The surface this binder covers on its target, a zinc finger DksA/TraR C4-type domain-containing protein from Bacteroidota, is a mixed one: a greasy strip of proline, glycine, valine and isoleucine, flanked by charged side chains of both signs. Part of it is helix and part is loop, so backbone groups as well as side chains are available to a partner. Every structure described here is a computed model, and every verdict on binding is a prediction drawn from that modelled interface; nothing has been measured.

Target sequence: MDNQEVIDKIRAEIEKTEAQIIHYRELTKPISPENAIGRVSRMDAINNKSINESALRQAEQKFKSLKKVFEKAGSEDFGICVRCKKPIPVGRLMIRPESLLCVNCAQ

The binder is a minibinder of 72 residues, and its second and third helices face the target.

Starting binder sequence: NSMTKEEKIREIRRLFMIIEDLVDRLGEGQTLLRYIREDLREVRRKGYPEDDLKMAIGFLREVRDYLEKKLQ

Modelled complex:
Amino acid sequence: MDNQEVIDKIRAEIEKTEAQIIHYRELTKPISPENAIGRVSRMDAINNKSINESALRQAEQKFKSLKKVFEKAGSEDFGICVRCKKPIPVGRLMIRPESLLCVNCAQ
Amino acid sequence: NSMTKEEKIREIRRLFMIIEDLVDRLGEGQTLLRYIREDLREVRRKGYPEDDLKMAIGFLREVRDYLEKKLQ
């Protein structure tokens, strides 16, 4: 099994997620009267901010998980579910490189 | 979930065929298919343990959903 493809995916995903965090932090800056053009525009800004705050929290959690997975690169624990200690399918790591749990334990 | 072992194996085959079609339509994902085949070959080699079948089904559904999202 060639772990280098998965490690490269994790590294790329860390970079992508870091960029997403920067983007969502900008979109979630506080709303002020000076930033709103009118009542309808202000309501749209409030709704978008709430959506983007949820996206930011998700990206931050993903980033933390990616860093933990990356820390395990090269160790015997790499690609092993932290809960049940069974191997995580390699395909799962390719589509969700931030995974610390197998699909059964993640449910 | 009251699926029998045979029903789980049949569901795995069905999901894999769907995933193959999605990879064809995307024009990418052959590396992912290779890893999935290796994972499923290992499950078969071990004699289809119940926990492995459950994990395979959950994993394949996750892959299907991931690929369907990329097609949108």
């Amino acid at each position: 099994m060639d772990n280098q493809e998965v490690i490269d995916k994790i590294r790329a995903e860390i970079e992508k997620t870091e960029a997403q965090i920067i983007h969502y932090r900008e979109l979630t800056k506080p709303i002020s009267p000076e930033n709103a053009i009118g009542r309808v525009s202000r309501m749209d800004a409030i709704n978008n901010k709430s959506i983007n705050e949820s996206a930011l929290r998700q990206a931050e959690q993903k980033f933390k998980s990616l860093k933990k997975v990356f820390e395990k690169a090269g160790s015997e624990d790499f690609g092993i579910c932290v809960r049940c200690k069974k191997p995580i399918p390699v395909g799962r790591l390719m589509i969700r490189p931030e995974s610390l749990l197998c699909v059964n334990c993640a449910q | 979930n009251s699926m029998t072992k045979e029903e789980k194996i049949r569901e795995i085959r069905r999901l894999f065929m769907i995933i193959e079609d999605l990879v064809d339509r995307l024009g990418e994902g052959q590396t992912l298919l290779r890893y999935i085949r290796e994972d499923l070959r290992e499950v078969r080699r071990k004699g289809y343990p119940e926990d492995d079948l459950k994990m395979a089904i959950g994993f394949l559904r996750e892959v299907r959903d991931y690929l369907e999202k990329k097609l949108q």

In the starting model, helix 2 of the binder places Leu32 against target Gly91 and Ile95, while Arg34 forms a salt bridge with target Glu5. Tyr35 hydrogen-bonds to the same Glu5 and also lies against Val90 and Met94, and Asp39 rests on Pro89. From helix 3, Asp51 pairs with target Lys86, Met55 covers Pro89, Cys102 and Val103, and Phe59 covers Pro89, Gly91 and Arg92. Glu62 bridges to Arg92 and Arg96 and touches Ile95, which Tyr66 also contacts. This design is the first running best.

The first variant changes leucine 32 to alanine, and its predicted binding is weaker. Leu32 sits on helix 2 and fills space beside target Gly91 and Ile95. With alanine, the model no longer settles on a reliable placement for the residue. The likely reason is size: alanine offers much less nonpolar surface to Ile95. The starting design remains the running best.

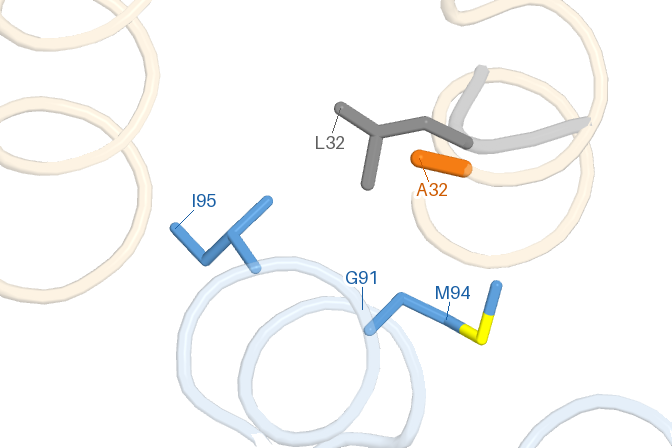
Close-up of leucine 32 to alanine, laid onto the earlier design's pose, with the old side chain in gray, the new one in orange and target residues Gly91, Met94 and Ile95 in blue. These views use one predicted model apiece and draw its polar contacts as dashes; some don't hold up in repeat predictions, and the text doesn't count them.

Phenylalanine 59 to leucine comes next, on helix 3, and predicted affinity increases by a large margin. Both side chains rest on target Pro89, Gly91 and Arg92, so the set of neighbors is unchanged. Nearby, Asp39 gains a side-chain hydrogen bond to the backbone of Gly91, while Glu62 loses its contact with Ile95 but keeps its salt bridges. Leucine is smaller and may fit this shallow nonpolar patch with less crowding, though the contacts alone do not prove it. Leu59 is carried forward.

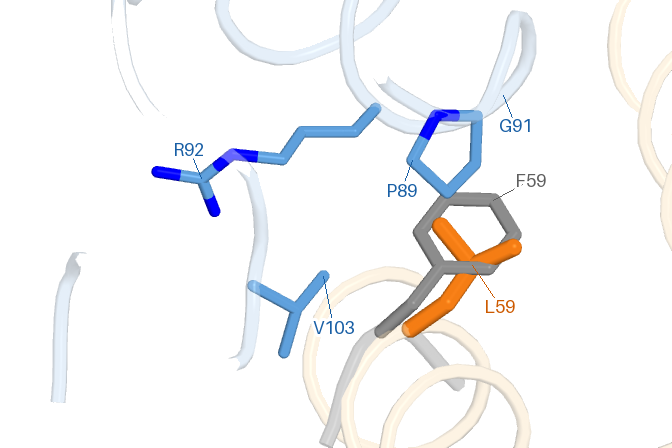
Close-up of phenylalanine 59 to leucine, with target residues Pro89, Gly91, Arg92 and Val103.

Lysine 54 to arginine leaves predicted binding essentially level with the running best. The residue is on helix 3 near target Asn104, and either side chain only grazes it. Both are long and positively charged, so the substitution probably changes little that the target can sense. Lys54 stays.

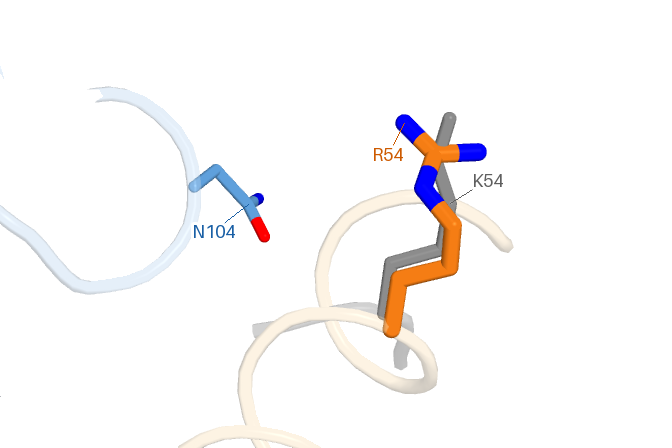
Close-up of lysine 54 to arginine, with target residue Asn104.

The next variant pairs methionine 55 to glutamine with tyrosine 66 to isoleucine, both on helix 3, and the modelled interface neither improves nor deteriorates appreciably. Gln55 keeps Met55's contacts with target Pro89, Cys102 and Val103, and its side chain adds a hydrogen bond to the backbone of Val103. The backbone of residue 55 also hydrogen-bonds to Asn104. Ile66 still touches Ile95, now joined by Val63, but Leu32 loses both Gly91 and Ile95. The new polar contacts may be offset by that loss; with two substitutions made together, neither can be judged alone. The running best is unchanged.

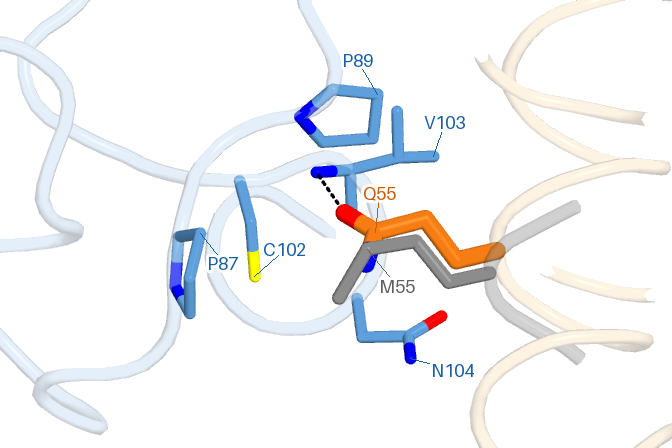
Close-up of methionine 55 to glutamine, with target residues Pro87, Pro89, Cys102, Val103 and Asn104.

Aspartate 39 to tyrosine and tyrosine 66 to lysine are then combined, and together they are predicted to impair binding. In the running best, Asp39 lies against target Pro89 and Val90, and its side chain hydrogen-bonds to the backbone of Val90 and Gly91. Tyr39 keeps only Pro89. At the other position, Lys66 retains contact with Ile95 and adds a side-chain hydrogen bond to that residue's backbone, while Val63 also reaches Ile95. The lost polar contacts at 39 could contribute, but this pair does not show which substitution is responsible. Neither is kept.

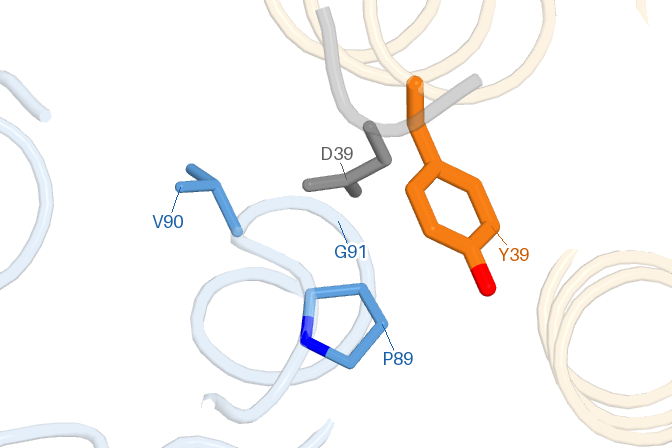
Close-up of aspartate 39 to tyrosine, with target residues Pro89, Val90 and Gly91.

Another pair, leucine 32 to isoleucine with glutamate 62 to glutamine, sees predicted affinity decrease sharply. Leu32 had covered Gly91 and Ile95 from helix 2, and Glu62 had bridged Arg92 and Arg96 from helix 3. The model places neither replacement reliably. Glutamine is neutral, so it cannot restore the salt bridges to the two target arginines, which plausibly accounts for part of the drop. How much belongs to isoleucine is unknown. The running best keeps Leu32 and Glu62.

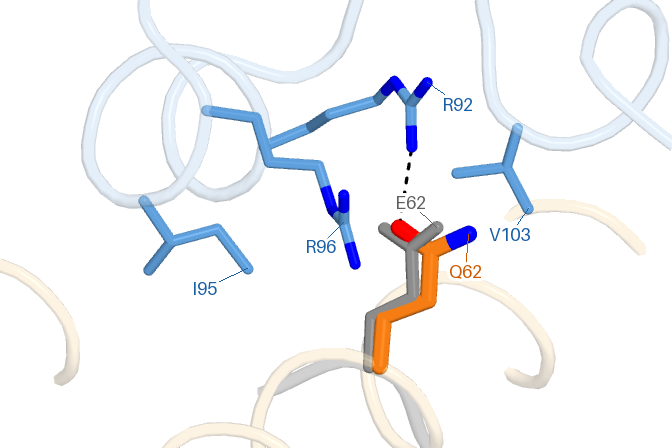
Close-up of glutamate 62 to glutamine, with target residues Arg92, Ile95, Arg96 and Val103.

Aspartate 39 to tyrosine is now tried by itself, and predicted binding stays about where it was. The contact change is the one seen in the earlier pair: Tyr39 rests on target Pro89 but gives up Val90 and the hydrogen bonds to the backbone of Val90 and Gly91. Tyrosine's larger aromatic surface may compensate in this background. Since the running best is the same as for that pair, the comparison points to Lys66, or its combination with Tyr39, as the source of the earlier loss. Asp39 is retained.

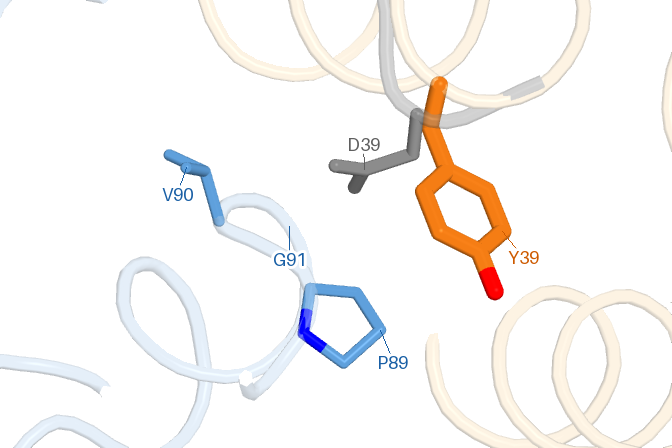
Close-up of aspartate 39 to tyrosine, made alone, with target residues Pro89, Val90 and Gly91.

With tyrosine 66 to histidine, the prediction again shows no meaningful change. Toward the end of helix 3, both side chains lie against target Ile95 and make no other recorded contact. Each presents an aromatic ring, which may be enough for this limited role. Tyr66 remains.

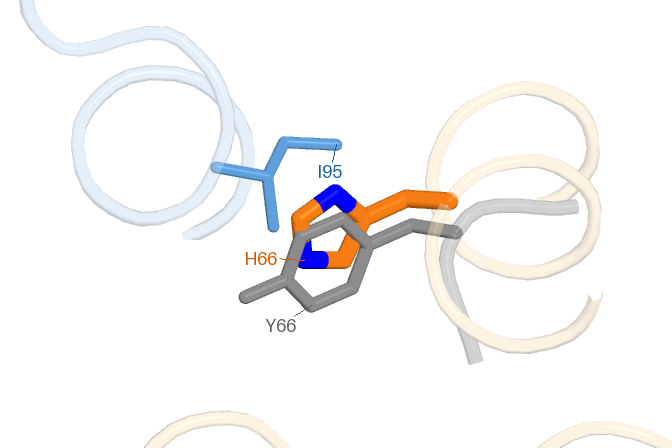
Close-up of tyrosine 66 to histidine, with target residue Ile95.

Glutamate 38 to lysine and lysine 46 to arginine, both on helix 2, are introduced together, and the pair is predicted to improve binding. Neither position has a lasting contact with the target before or after the change, so the contacts do not explain the gain. The first substitution reverses a charge and the second preserves one, but their separate contributions are unknown. Both Lys38 and Arg46 join the running best.

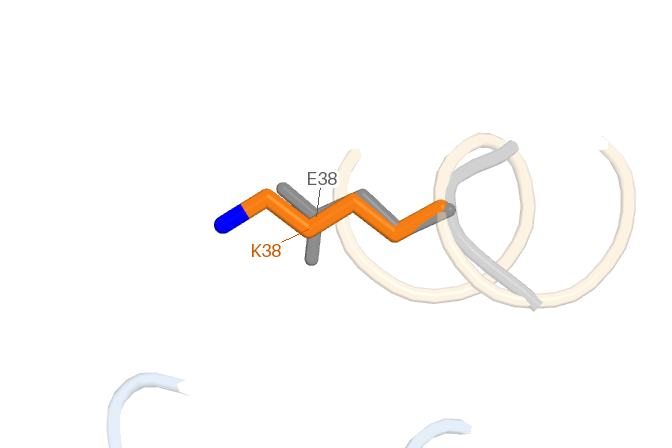
Close-up of glutamate 38 to lysine, where no target residue is close enough to be drawn.

Methionine 55 to glutamate follows, and predicted binding is stronger. On helix 3, Met55 lies against target Pro89, Cys102, Val103 and Asn104. Glu55 holds all four contacts, and its side chain adds hydrogen bonds to the backbone of Val103 and Asn104. A polar side chain probably suits this spot because it can satisfy exposed backbone groups while still covering the surface. The earlier glutamine also reached the backbone of Val103, but it was tested alongside a change at 66 and with Leu32 displaced. Glu55 is carried forward.

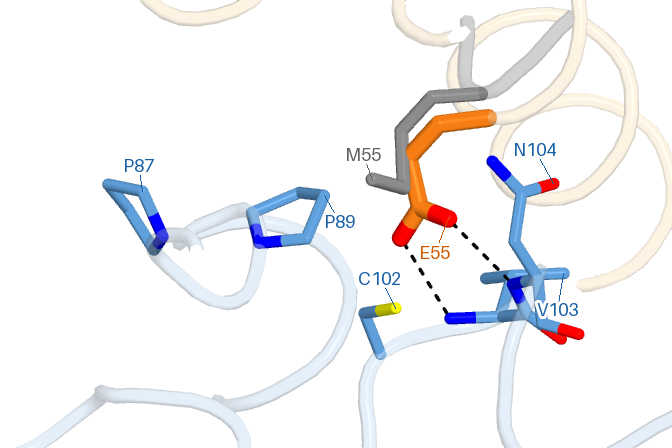
Close-up of methionine 55 to glutamate, with target residues Pro87, Pro89, Cys102, Val103 and Asn104.

Glycine 58 to proline makes the modelled interface deteriorate. Gly58, on helix 3, scarcely meets target Val103, whereas Pro58 lies firmly against it. Glu62 also gains contact with Ile95 and Arg96, but Asp39 loses Pro89 and its hydrogen bonds to the backbone of Val90 and Gly91. Proline is a poor fit within most helices, so a small shift of the binder may be the cost. Gly58 stays in the running best.

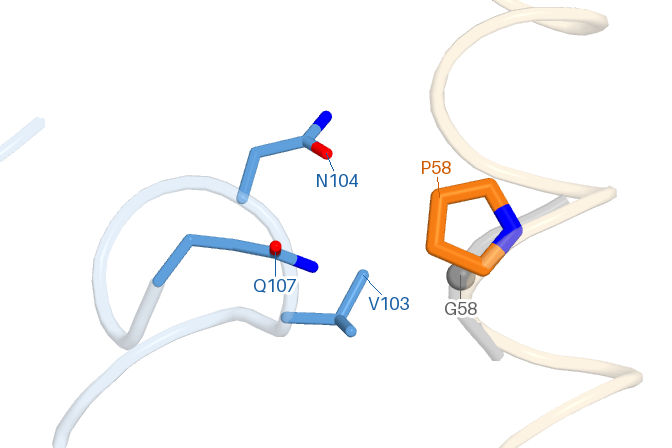
Close-up of glycine 58 to proline, with target residues Val103, Asn104 and Gln107.

Aspartate 39 to tyrosine returns, this time in a background with Lys38, Arg46 and Glu55, and predicted affinity falls steeply. As before, Tyr39 keeps target Pro89 and loses Val90 and both backbone partners. Now there are losses elsewhere too: the backbone of Asp51 no longer hydrogen-bonds to Asn104, and Glu55 gives up Cys102 and its hydrogen bond to the backbone of Val103. The bulkier tyrosine may be incompatible with the placement that Glu55 needs, which would fit the milder result in the earlier background. Asp39 is kept.

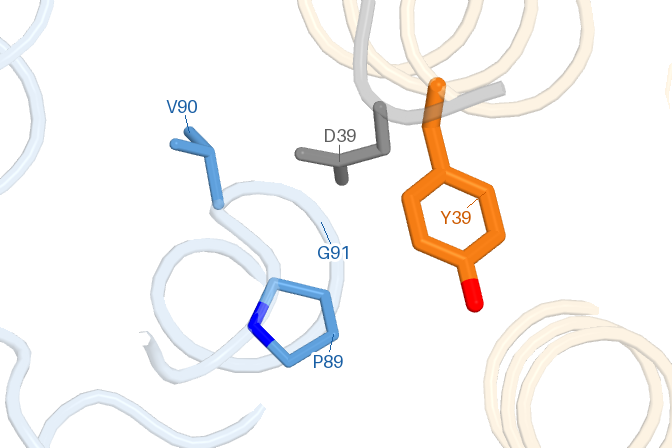
Close-up of aspartate 39 to tyrosine in the later background, with target residues Pro89, Val90 and Gly91.

When glutamate 62 becomes leucine, predicted binding is weaker. Glu62 forms salt bridges with target Arg92 and Arg96; Leu62 instead lies against Ile95 and Arg96. The added nonpolar contact apparently does not repay the lost charge pairing. The running best retains Glu62.

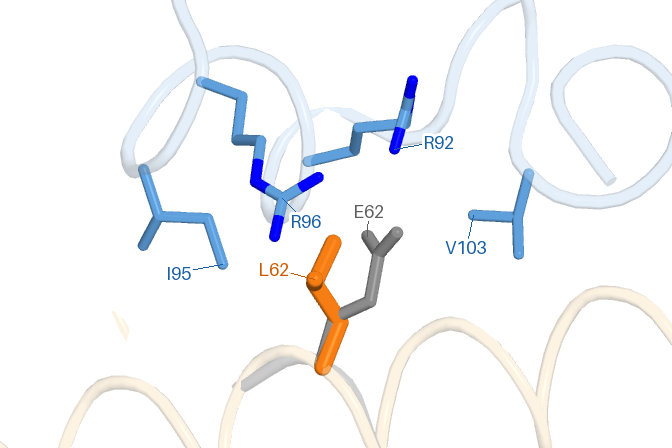
Close-up of glutamate 62 to leucine, with target residues Arg92, Ile95, Arg96 and Val103.

Glutamate 55 to tyrosine and glutamate 62 to isoleucine, combined on helix 3, are predicted to impair binding severely. The running best has Glu55 hydrogen-bonded to the backbone of target Val103 and Asn104, and Glu62 paired with Arg92 and Arg96. Neither new side chain has a dependable position in the model. Two acidic groups disappear at once, a plausible reason for the size of the drop, though the shares cannot be divided. Both glutamates stay.

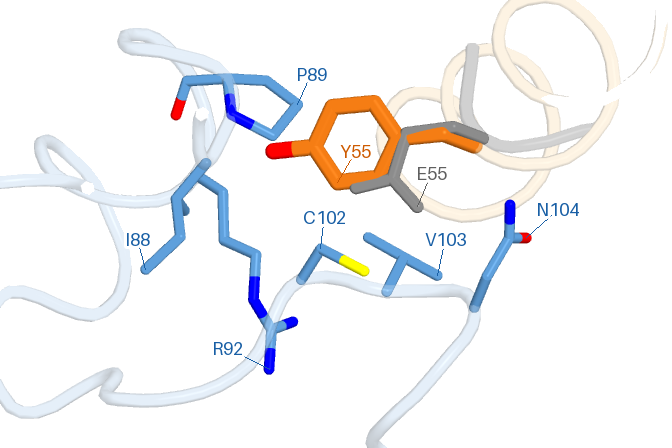
Close-up of glutamate 55 to tyrosine, laid onto the earlier design's pose, with target residues Ile88, Pro89, Arg92, Cys102, Val103 and Asn104.

Lysine 54 to serine gives no real shift in the prediction. Lys54 only brushes target Asn104, while the shorter Ser54 forms a hydrogen bond with it. One such bond at a marginal position may simply add too little to register. Lys54 remains.

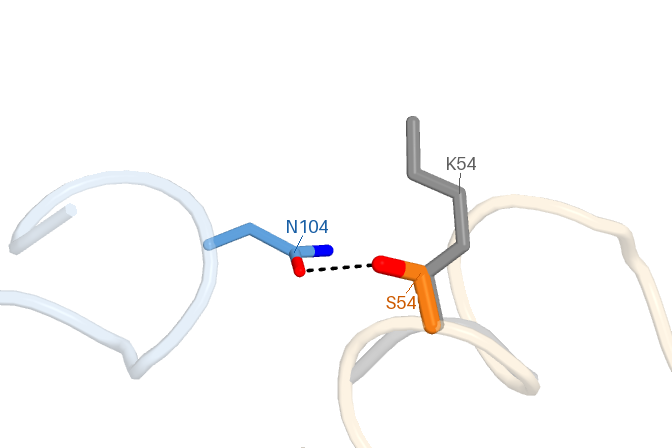
Close-up of lysine 54 to serine, with target residue Asn104.

Lysine 38 to tyrosine is paired with glutamate 55 to serine, and predicted affinity decreases. Tyr38 turns a faint touch on target Met1 and Asp2 into contact with Met1 and Val90, and Tyr35 also gains Met1. Ser55, however, only skims Pro89, Val103 and Asn104, without Glu55's hydrogen bonds. Serine is probably too short to do glutamate's work here, though the pair leaves the effect of Tyr38 unresolved. The running best does not change.

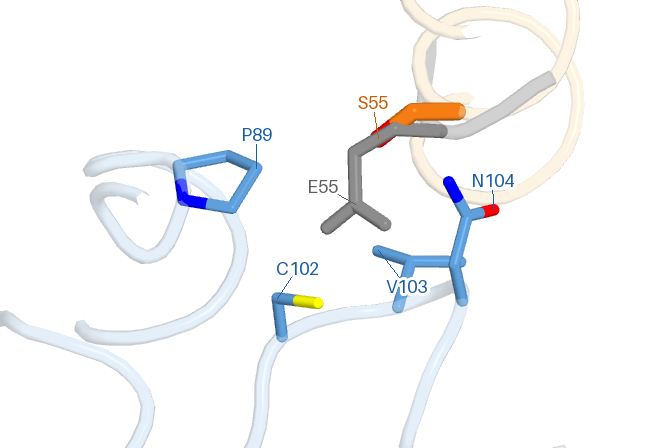
Close-up of glutamate 55 to serine, with target residues Pro89, Cys102, Val103 and Asn104.

Finally, glutamate 62 to phenylalanine sharply weakens predicted binding. Phe62 lies against target Ile95 and Arg96, as leucine did, but the salt bridges to Arg92 and Arg96 are gone. An uncharged ring cannot replace them, and its bulk may add a further penalty. Glu62 stays.

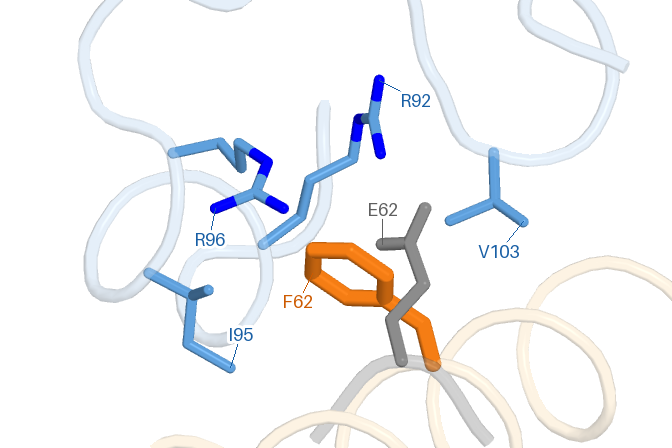
Close-up of glutamate 62 to phenylalanine, with target residues Arg92, Ile95, Arg96 and Val103.

The overall best is therefore the design carrying Lys38, Arg46, Glu55 and Leu59, with predicted binding far stronger than that of the starting design.

Final binder sequence: NSMTKEEKIREIRRLFMIIEDLVDRLGEGQTLLRYIRKDLREVRRRGYPEDDLKEAIGLLREVRDYLEKKLQ

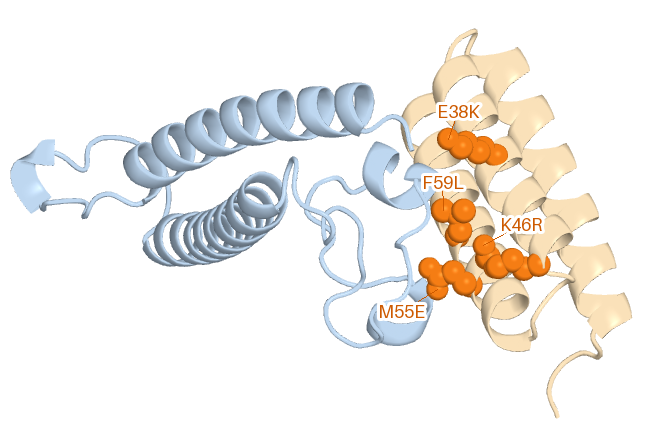
The whole final complex, with the target in pale blue, the binder in pale orange and the side chains that differ from the start as orange spheres.

Taken together, the predictions favor a binder that covers the target's nonpolar strip with compact side chains and answers its charges and exposed backbone with acidic ones. Leucine at 59 is favored over phenylalanine against Pro89, Gly91 and Arg92. Leucine at 32 suits Gly91 and Ile95; alanine is too small, and isoleucine fares badly in the one pair that includes it.

Glutamate at 62 is the clearest requirement, facing Arg92 and Arg96. Leucine and phenylalanine each weaken the prediction alone, and the pairs containing glutamine or isoleucine also do poorly. Glutamate is likewise favored at 55, where it reaches the backbone of Val103 and Asn104. Glutamine there is neutral in a pair, while tyrosine and serine appear only in losing pairs. Aspartate at 39 is the safer choice beside Val90 and Gly91, since tyrosine ranges from neutral to strongly unfavorable depending on the background.

Glycine at 58 is preferable to proline. Position 54 tolerates lysine, arginine or serine, and position 66 accepts tyrosine or histidine against Ile95, with lysine less promising. Lys38 and Arg46 help as a pair for reasons the contacts do not reveal. Arg34, Tyr35 and Asp51 make polar contacts with Glu5 and Lys86 throughout the running best designs, but they are never varied, so their importance is only inferred. What to avoid, on these predictions, is trading the acidic groups at 55 and 62 for nonpolar bulk, or trimming the leucine at 32.